The target is a GCN5 family acetyltransferase from Pseudoalteromonas. Its binding site spans helices and strands, both rich in aromatic side chains, with a small acidic patch on the strands.

Target sequence: MKAETIIRKAREQDVPCLSVLSSKVWLATYAKEGVKPEYADFVVNNFNTESFLQDINSLDKTILVAEQEGILQGYLLANKQSHYQGQSEFGYEIDRLYVDAQFKGLGIGKALLQRCQNELGPKFWLYTWVENDANDFYKHLGLTNIGQLTFDFHGVKIQNWVYSSVRLA

The starting design, a 64-residue minibinder: SPKMDPAIVELIQFFAKKNGAIKPSEDEDNGDTYTFDLDKFTEGEARLARKILRDYLKAVAAAQ

Modelled complex:
């Protein structure tokens, strides 16, 4: 029998695996035509050891990991002080939810979110680009689309859907 | 219309969040429009963001 997947808080010993897993998931998701230099620079510079050590030791952030027999399957990064439009009504932000493609379809993303709610409280929000495949995942989890968050990047609109565990009245 | 590369959309939004560079638009009546403060990006990140913007706007103009 296989051991159950464990959801727990990240430890500093997880940092090498968190770094590599983050690059693996990001590249698998976005580098569909290969690893361009700007993608390589991005993952190397932004998913490094120092970044994860800072996040693990921050009072404002929580990292939860999913592991099975010492193998990291995914993780969640919550930002406890990031509120939708500065309002606490929709709780804290899920900044990242990365699940290794090899372990998709096992309910790991849902399990990470459920544990986050048990640890930090029931209300959370997140946003993702309107054309991101992740939108289907959040809808299937039954999260509520509570609105839109649009970035005006010098006249170019980048539109995101906003999801929350909080139902609209 | 030309589509922006999903990887590039992710990169720009990641830089903006990481650097605390997201700010509300004061020209909109709704509270769901924001801008990026590129002065808060690192020098290399800002250069890349501006190049991406120029390349995308060129592609849009060429498609007209």
């Amino acid at each position: 029998m296989k051991a159950e997947t464990i959801i727990r808080k990240a430890r500093e010993q997880d940092v090498p695996c968190l770094s590599v897993l983050s690059s693996k998931v990001w590249l698998a998701t976005y580098a569909k035509e290969g690893v361009k230099p700007e993608y390589a620079d991005f993952v190397v510079n932004n998913f490094n050891t120092e970044s994860f050590l800072q996040d693990i030791n921050s009072l404002d952030k929580t990292i939860l990991v999913a592991e099975q027999e010492g193998i990291l399957q995914g993780y969640l990064l919550a930002n406890k002080q990031s509120h939708y439009q500065g309002q606490s009504e929709f709780g804290y932000e899920i900044d990242r939810l990365y699940v290794d493609a090899q372990f998709k379809g096992l309910g790991i993303g849902k399990a990470l979110l459920q544990r986050c709610q048990n640890e930090l409280g029931p209300k959370f929000w997140l946003y993702t680009w309107v054309e991101n495949d992740a939108n289907d995942f959040y809808k299937h989890l039954g999260l509520t689309n509570i609105g839109q968050l649009t970035f005006d990047f010098h006249g170019v609109k980048i539109q995101n859907w906003v999801y929350s565990s909080v139902r609209l009245a | 219309s030309p589509k922006m590369d999903p990887a590039i959309v992710e990169l720009i939004q990641f830089f903006a969040k990481k650097n605390g560079a997201i700010k509300p638009s004061e020209d909109e009546d709704n509270g769901d429009t924001y801008t990026f403060d590129l002065d808060k990006f690192t020098e290399g990140e800002a250069r890349l963001a501006r190049k991406i913007l120029r390349d995308y706007l060129k592609a849009v103009a060429a498609a007209q």

The binder lays its first helix across the site, pairs its second strand with the backbone of target T150 and D152, and rests its second helix against target F153, H154 and V156. All structures and outcomes here are computed, with nothing measured in a lab. Each mutant is made from, and compared with, the best design so far, called the parent.

V9→A with F36→V scores about level with the parent, and neither is kept. In the first helix, V9 lies against target W129, whereas alanine touches target I158. On the second strand, valine retains the phenylalanine's contacts with target F151 and F153 and makes a backbone hydrogen bond to target D152. In this pairing, smaller nonpolar side chains seem to suffice.

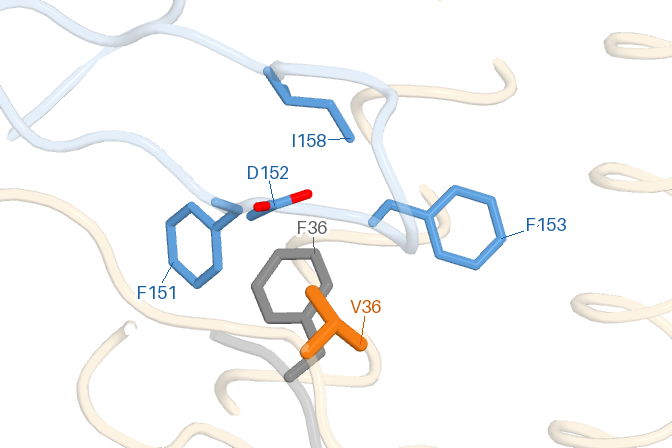
F36→V beside target F151, D152, F153 and I158, with the old side chain in gray, the new one in orange and target residues in blue. In every panel, a dashed line is a polar contact in that particular model; the description keeps to bonds found in a majority of the models.

I12→Q has a strongly negative predicted effect. This first-helix position touches target F153 with either side chain, so the contact alone does not explain the drop. A likely cause is that a polar amide makes a poorer neighbor for the aromatic ring than isoleucine's hydrocarbon does.

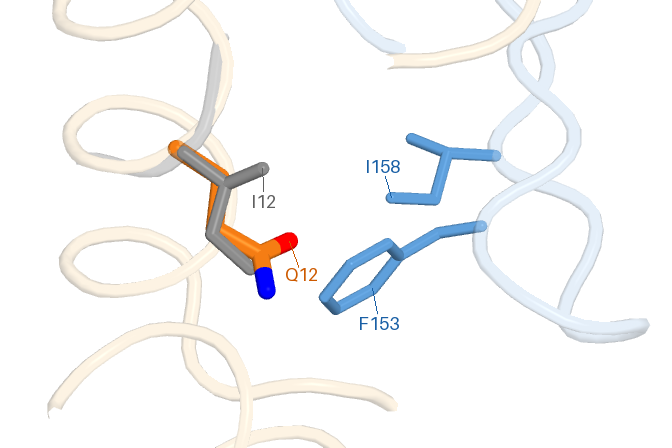
I12→Q, shown with target F153 and I158.

The double mutant I12→S and Q13→G scores far below the parent. Serine still touches target F153 and adds F151. Glycine gives up Q13's packing against target F151 and I158 and its hydrogen bond to N160, making a backbone hydrogen bond to target Y127 instead. Lost nonpolar surface and glycine's tendency to loosen a helix could both contribute, but their shares cannot be separated.

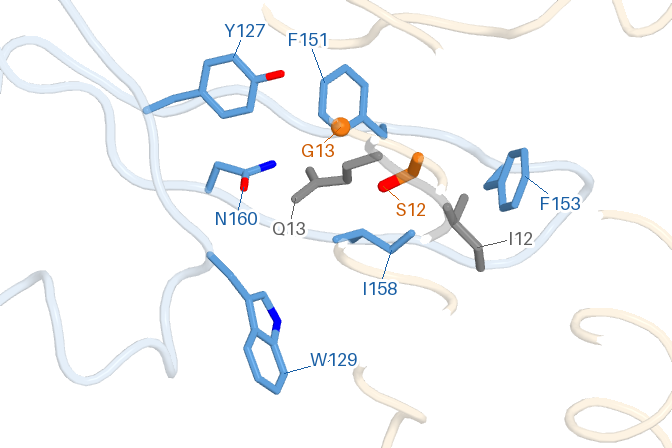
I12→S and Q13→G among target Y127, W129, F151, F153, I158 and N160.

For I22→E, on the binder's first strand, the predicted effect is large and negative. Isoleucine rests against target F151, while glutamate finds no lasting partner on the target. The ring probably needs a nonpolar cover, which a charged group that prefers water cannot supply.

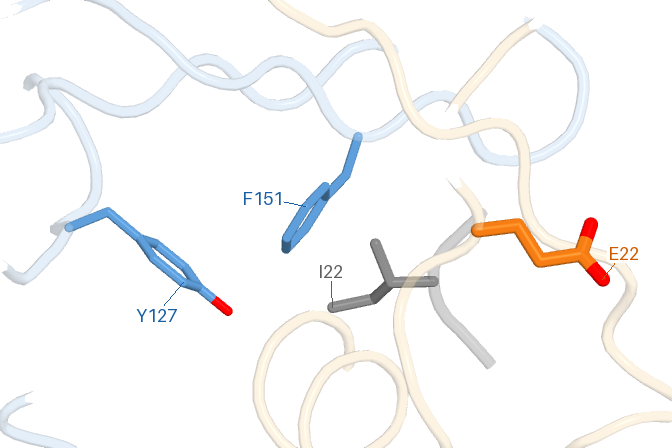
I22→E near target Y127 and F151.

Combining F14→H with L38→Y puts the mutant below the parent. From the first helix, F14 reaches target F42, N46, F47 and R96, and histidine keeps only F42 and N46. In a binder loop, tyrosine preserves leucine's contacts with target F153 and H154 and adds a hydrogen bond to H154. The thinner packing at position 14 is a plausible cause, though neither mutation is tested alone.

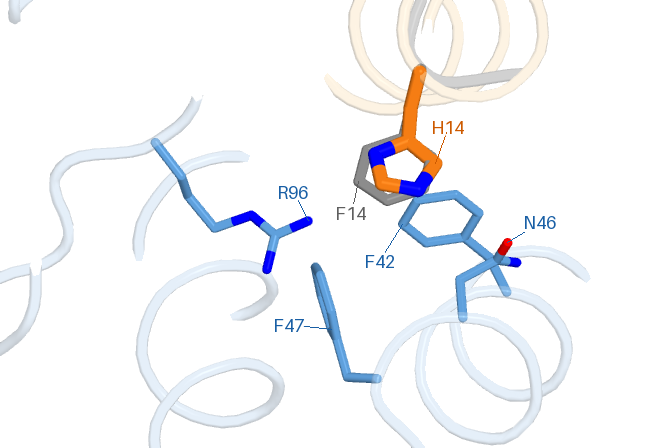
F14→H with target F42, N46, F47 and R96.

G31→S makes no appreciable difference, and the parent stays. This loop position only grazes target Q85 as either glycine or serine, so there appears to be little to gain or lose.

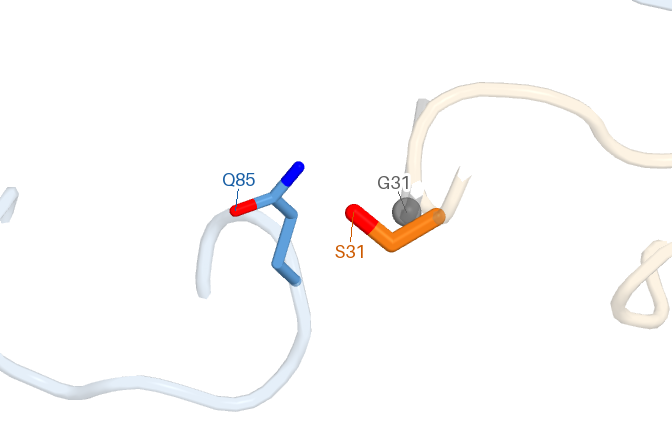
G31→S next to target Q85.

D32→Y scores about the same as the parent and is not carried forward. The backbone of D32, in the same loop, hydrogen bonds to that of target T150. Tyrosine loses this bond and merely brushes target Q85 and T150, suggesting that this end of the strand pairing is dispensable.

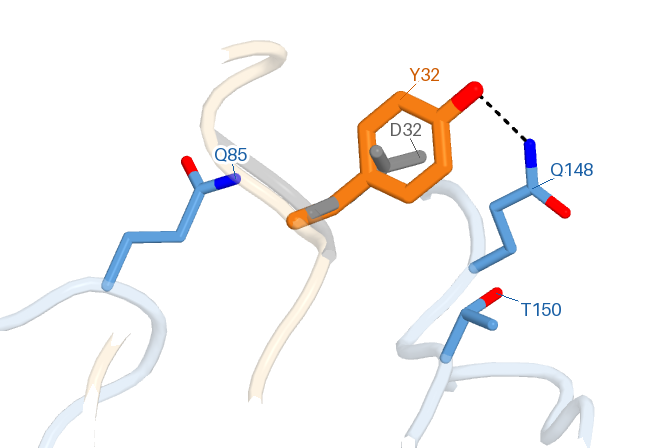
D32→Y alongside target Q85, Q148 and T150.

Together, K18→P and F36→I have a strongly negative predicted effect. K18 hydrogen bonds to target N46 from the first helix, while proline makes no consistent target contact. Isoleucine at 36 holds on to target F151 and F153 and makes a backbone hydrogen bond to D152, much as valine does. Suspicion therefore falls on proline, which also lacks the backbone NH that a helix relies on, but the pair does not prove it.

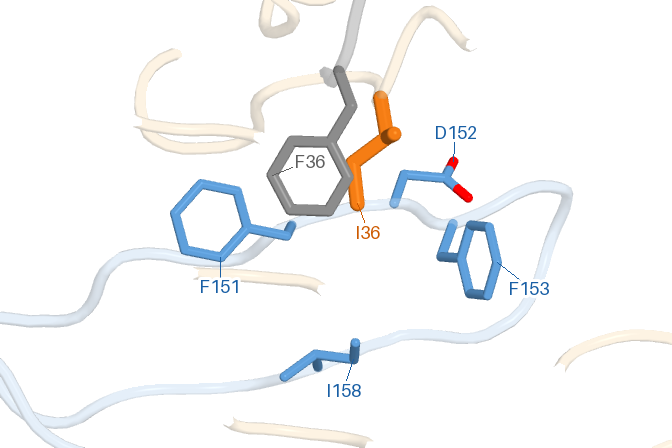
F36→I beside target F151, D152, F153 and I158.

With E10→I, the predicted effect is neutral, so glutamate stays. E10 lies against target W26 and Y30, and isoleucine shifts to Y30 and W129. Elsewhere, binder D5 gains a salt bridge to target K36, while binder Q13 loses its hold on target I158 and N160. The gains and losses may simply cancel.

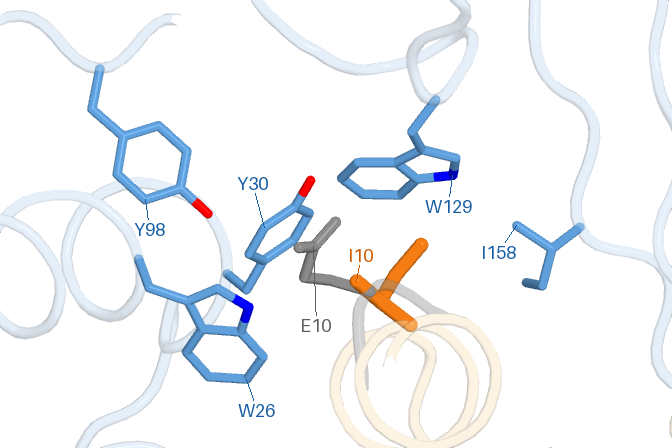
E10→I among target W26, Y30, Y98, W129 and I158.

Q13→N scores below the parent. Asparagine keeps the hydrogen bond to target N160 but, being one methylene shorter, no longer packs against target F151 and I158. A helical turn away, binder K17 also loses its salt bridges to target E93 and D95. Glutamine's length thus seems to matter, which also fits the result for the mutant with glycine here.

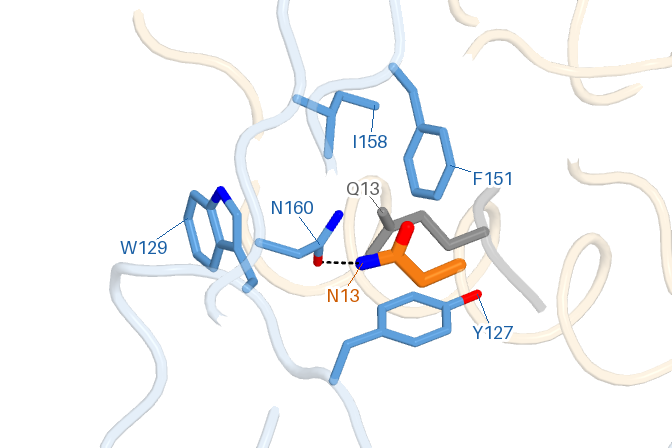
Q13→N with target Y127, W129, F151, I158 and N160.

K17→L falls far below the parent. Lysine forms salt bridges with target E93 and D95 and leans on target Y127. The mutant cannot be placed reliably on the target, so its contacts are unknown. Still, leucine has no charge to offer the acidic patch, and that is a reasonable explanation for the drop.

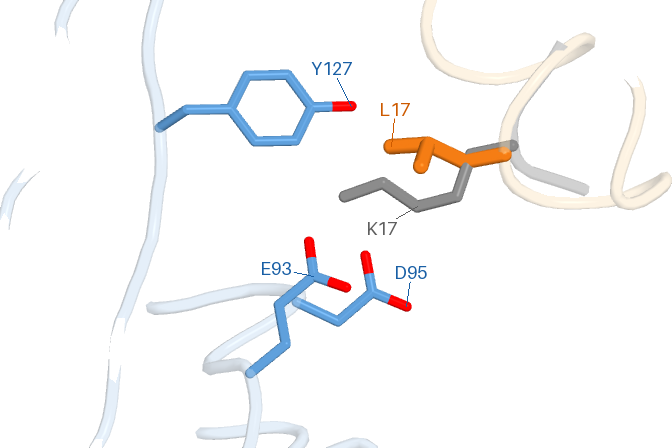
K17→L, shown with target E93, D95 and Y127.

The predicted effect of F15→R is strongly negative. Arginine keeps this first-helix position in touch with target F42 and even adds packing and a hydrogen bond to target N46, while binder L38 loses target F153. These contacts do not readily account for so large a fall. Perhaps F42 is much better served by another ring than by a flexible, charged side chain.

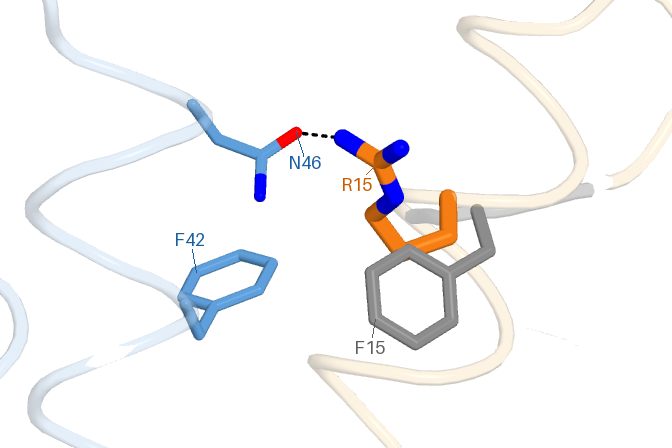
F15→R next to target F42 and N46.

K18→V scores below the parent. The lysine's hydrogen bond to target N46 disappears, and valine makes no stable contact in its place. As with proline, the position loses its polar reach and takes on a residue less suited to a helix, and either could be costly.

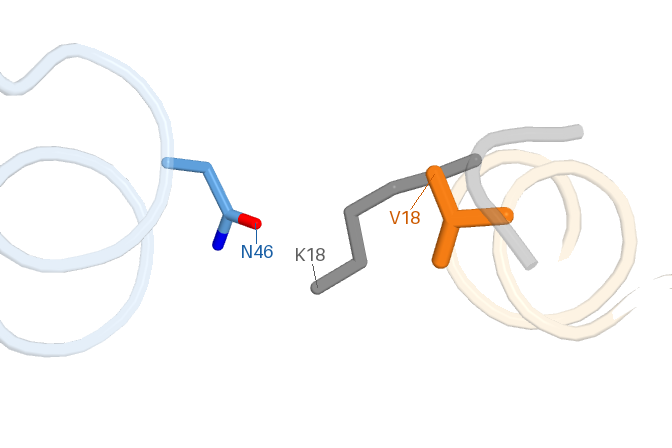
K18→V near target N46.

I12→L has a positive predicted effect, and this mutant becomes the parent. Leucine sits against target F153 just as isoleucine does. Further along the helix, binder A7 gains contact with target W26 and a backbone hydrogen bond to Y30, and binder I8 meets target Y39, although binder Q13 loses target I158. Unlike glutamine and serine, leucine keeps the position nonpolar, and its different branching may let the helix settle more comfortably.

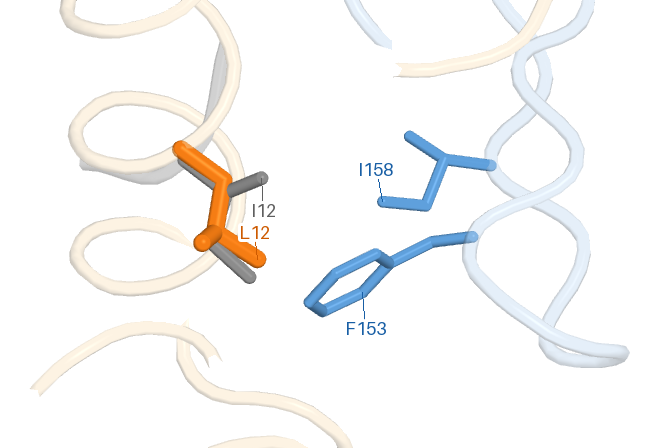
I12→L with target F153 and I158.

A49→M, in the second helix, scores below the new parent. Alanine only skims target F153, while methionine packs against it and binder L38 loses its own contact with that ring. The longer side chain may be crowding a spot that is already well filled.

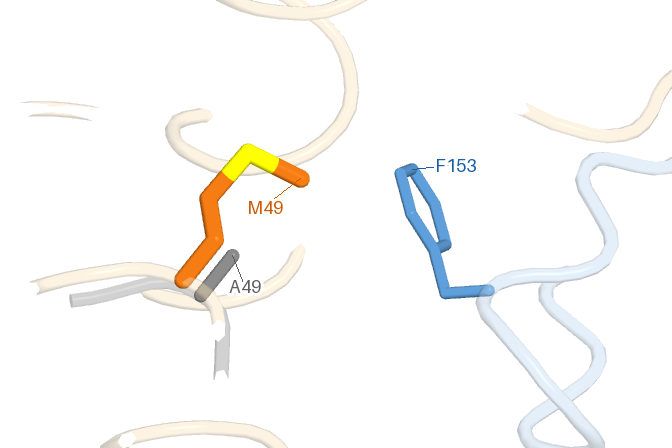
A49→M beside target F153.

I8→Y with L11→M scores above the parent, and both mutations are kept. Position 8 trades isoleucine's contact with target Y39 for tyrosine's packing and hydrogen bond with target E38. L11 touches only target F42 in the parent, whereas methionine reaches W26, E38, Y39 and F42. Binder Q13 regains target I158, though A7's backbone bond to target Y30 is lost. A flexible methionine plausibly fits well among the rings while tyrosine suits the acidic side chain, but the credit belongs to the pair.

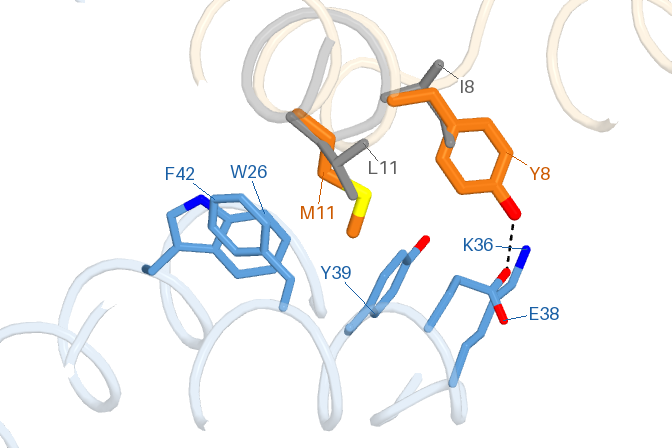
I8→Y and L11→M among target W26, K36, E38, Y39 and F42.

The best design of the series therefore carries I8→Y, L11→M and I12→L. It scores far above the starting design, and its interface is predicted with confidence.

Final sequence: SPKMDPAYVEMLQFFAKKNGAIKPSEDEDNGDTYTFDLDKFTEGEARLARKILRDYLKAVAAAQ

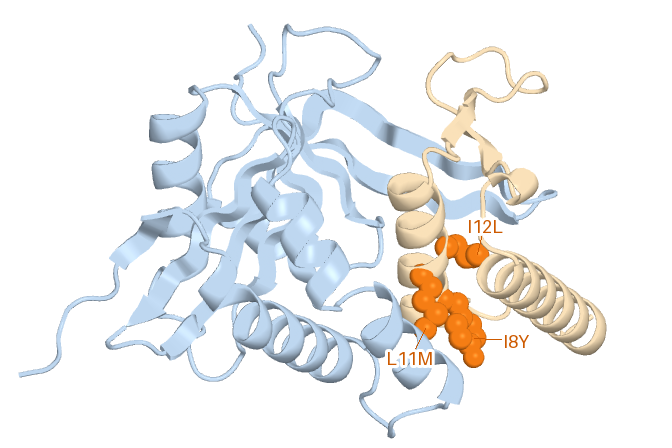
The whole final complex, with the target in pale blue, the binder in pale orange and the side chains that differ from the start as orange spheres.

The predictions favor a binder whose first helix matches the target's aromatic surface with nonpolar side chains and places polar groups where partners await them. That means leucine at 12 against target F153, phenylalanine at 15 and probably 14 around target F42, and tyrosine at 8 together with methionine at 11 against the target's helices. It also means lysine at 17 for target E93 and D95, glutamine at 13 to reach target F151, I158 and N160, and lysine at 18 for target N46. Beyond that helix, the models favor a nonpolar residue at 22 against target F151, with the second strand paired to the target's backbone.

Binder positions 10, 31 and 32 tolerate the substitutions tried, as do 9 and 36 when changed together. The predictions argue against polar or charged replacements at 12, 15 and 22, a shorter side chain at 13, nonpolar replacements for the lysines at 17 and 18, and extra bulk at 49, even where such a change adds a contact.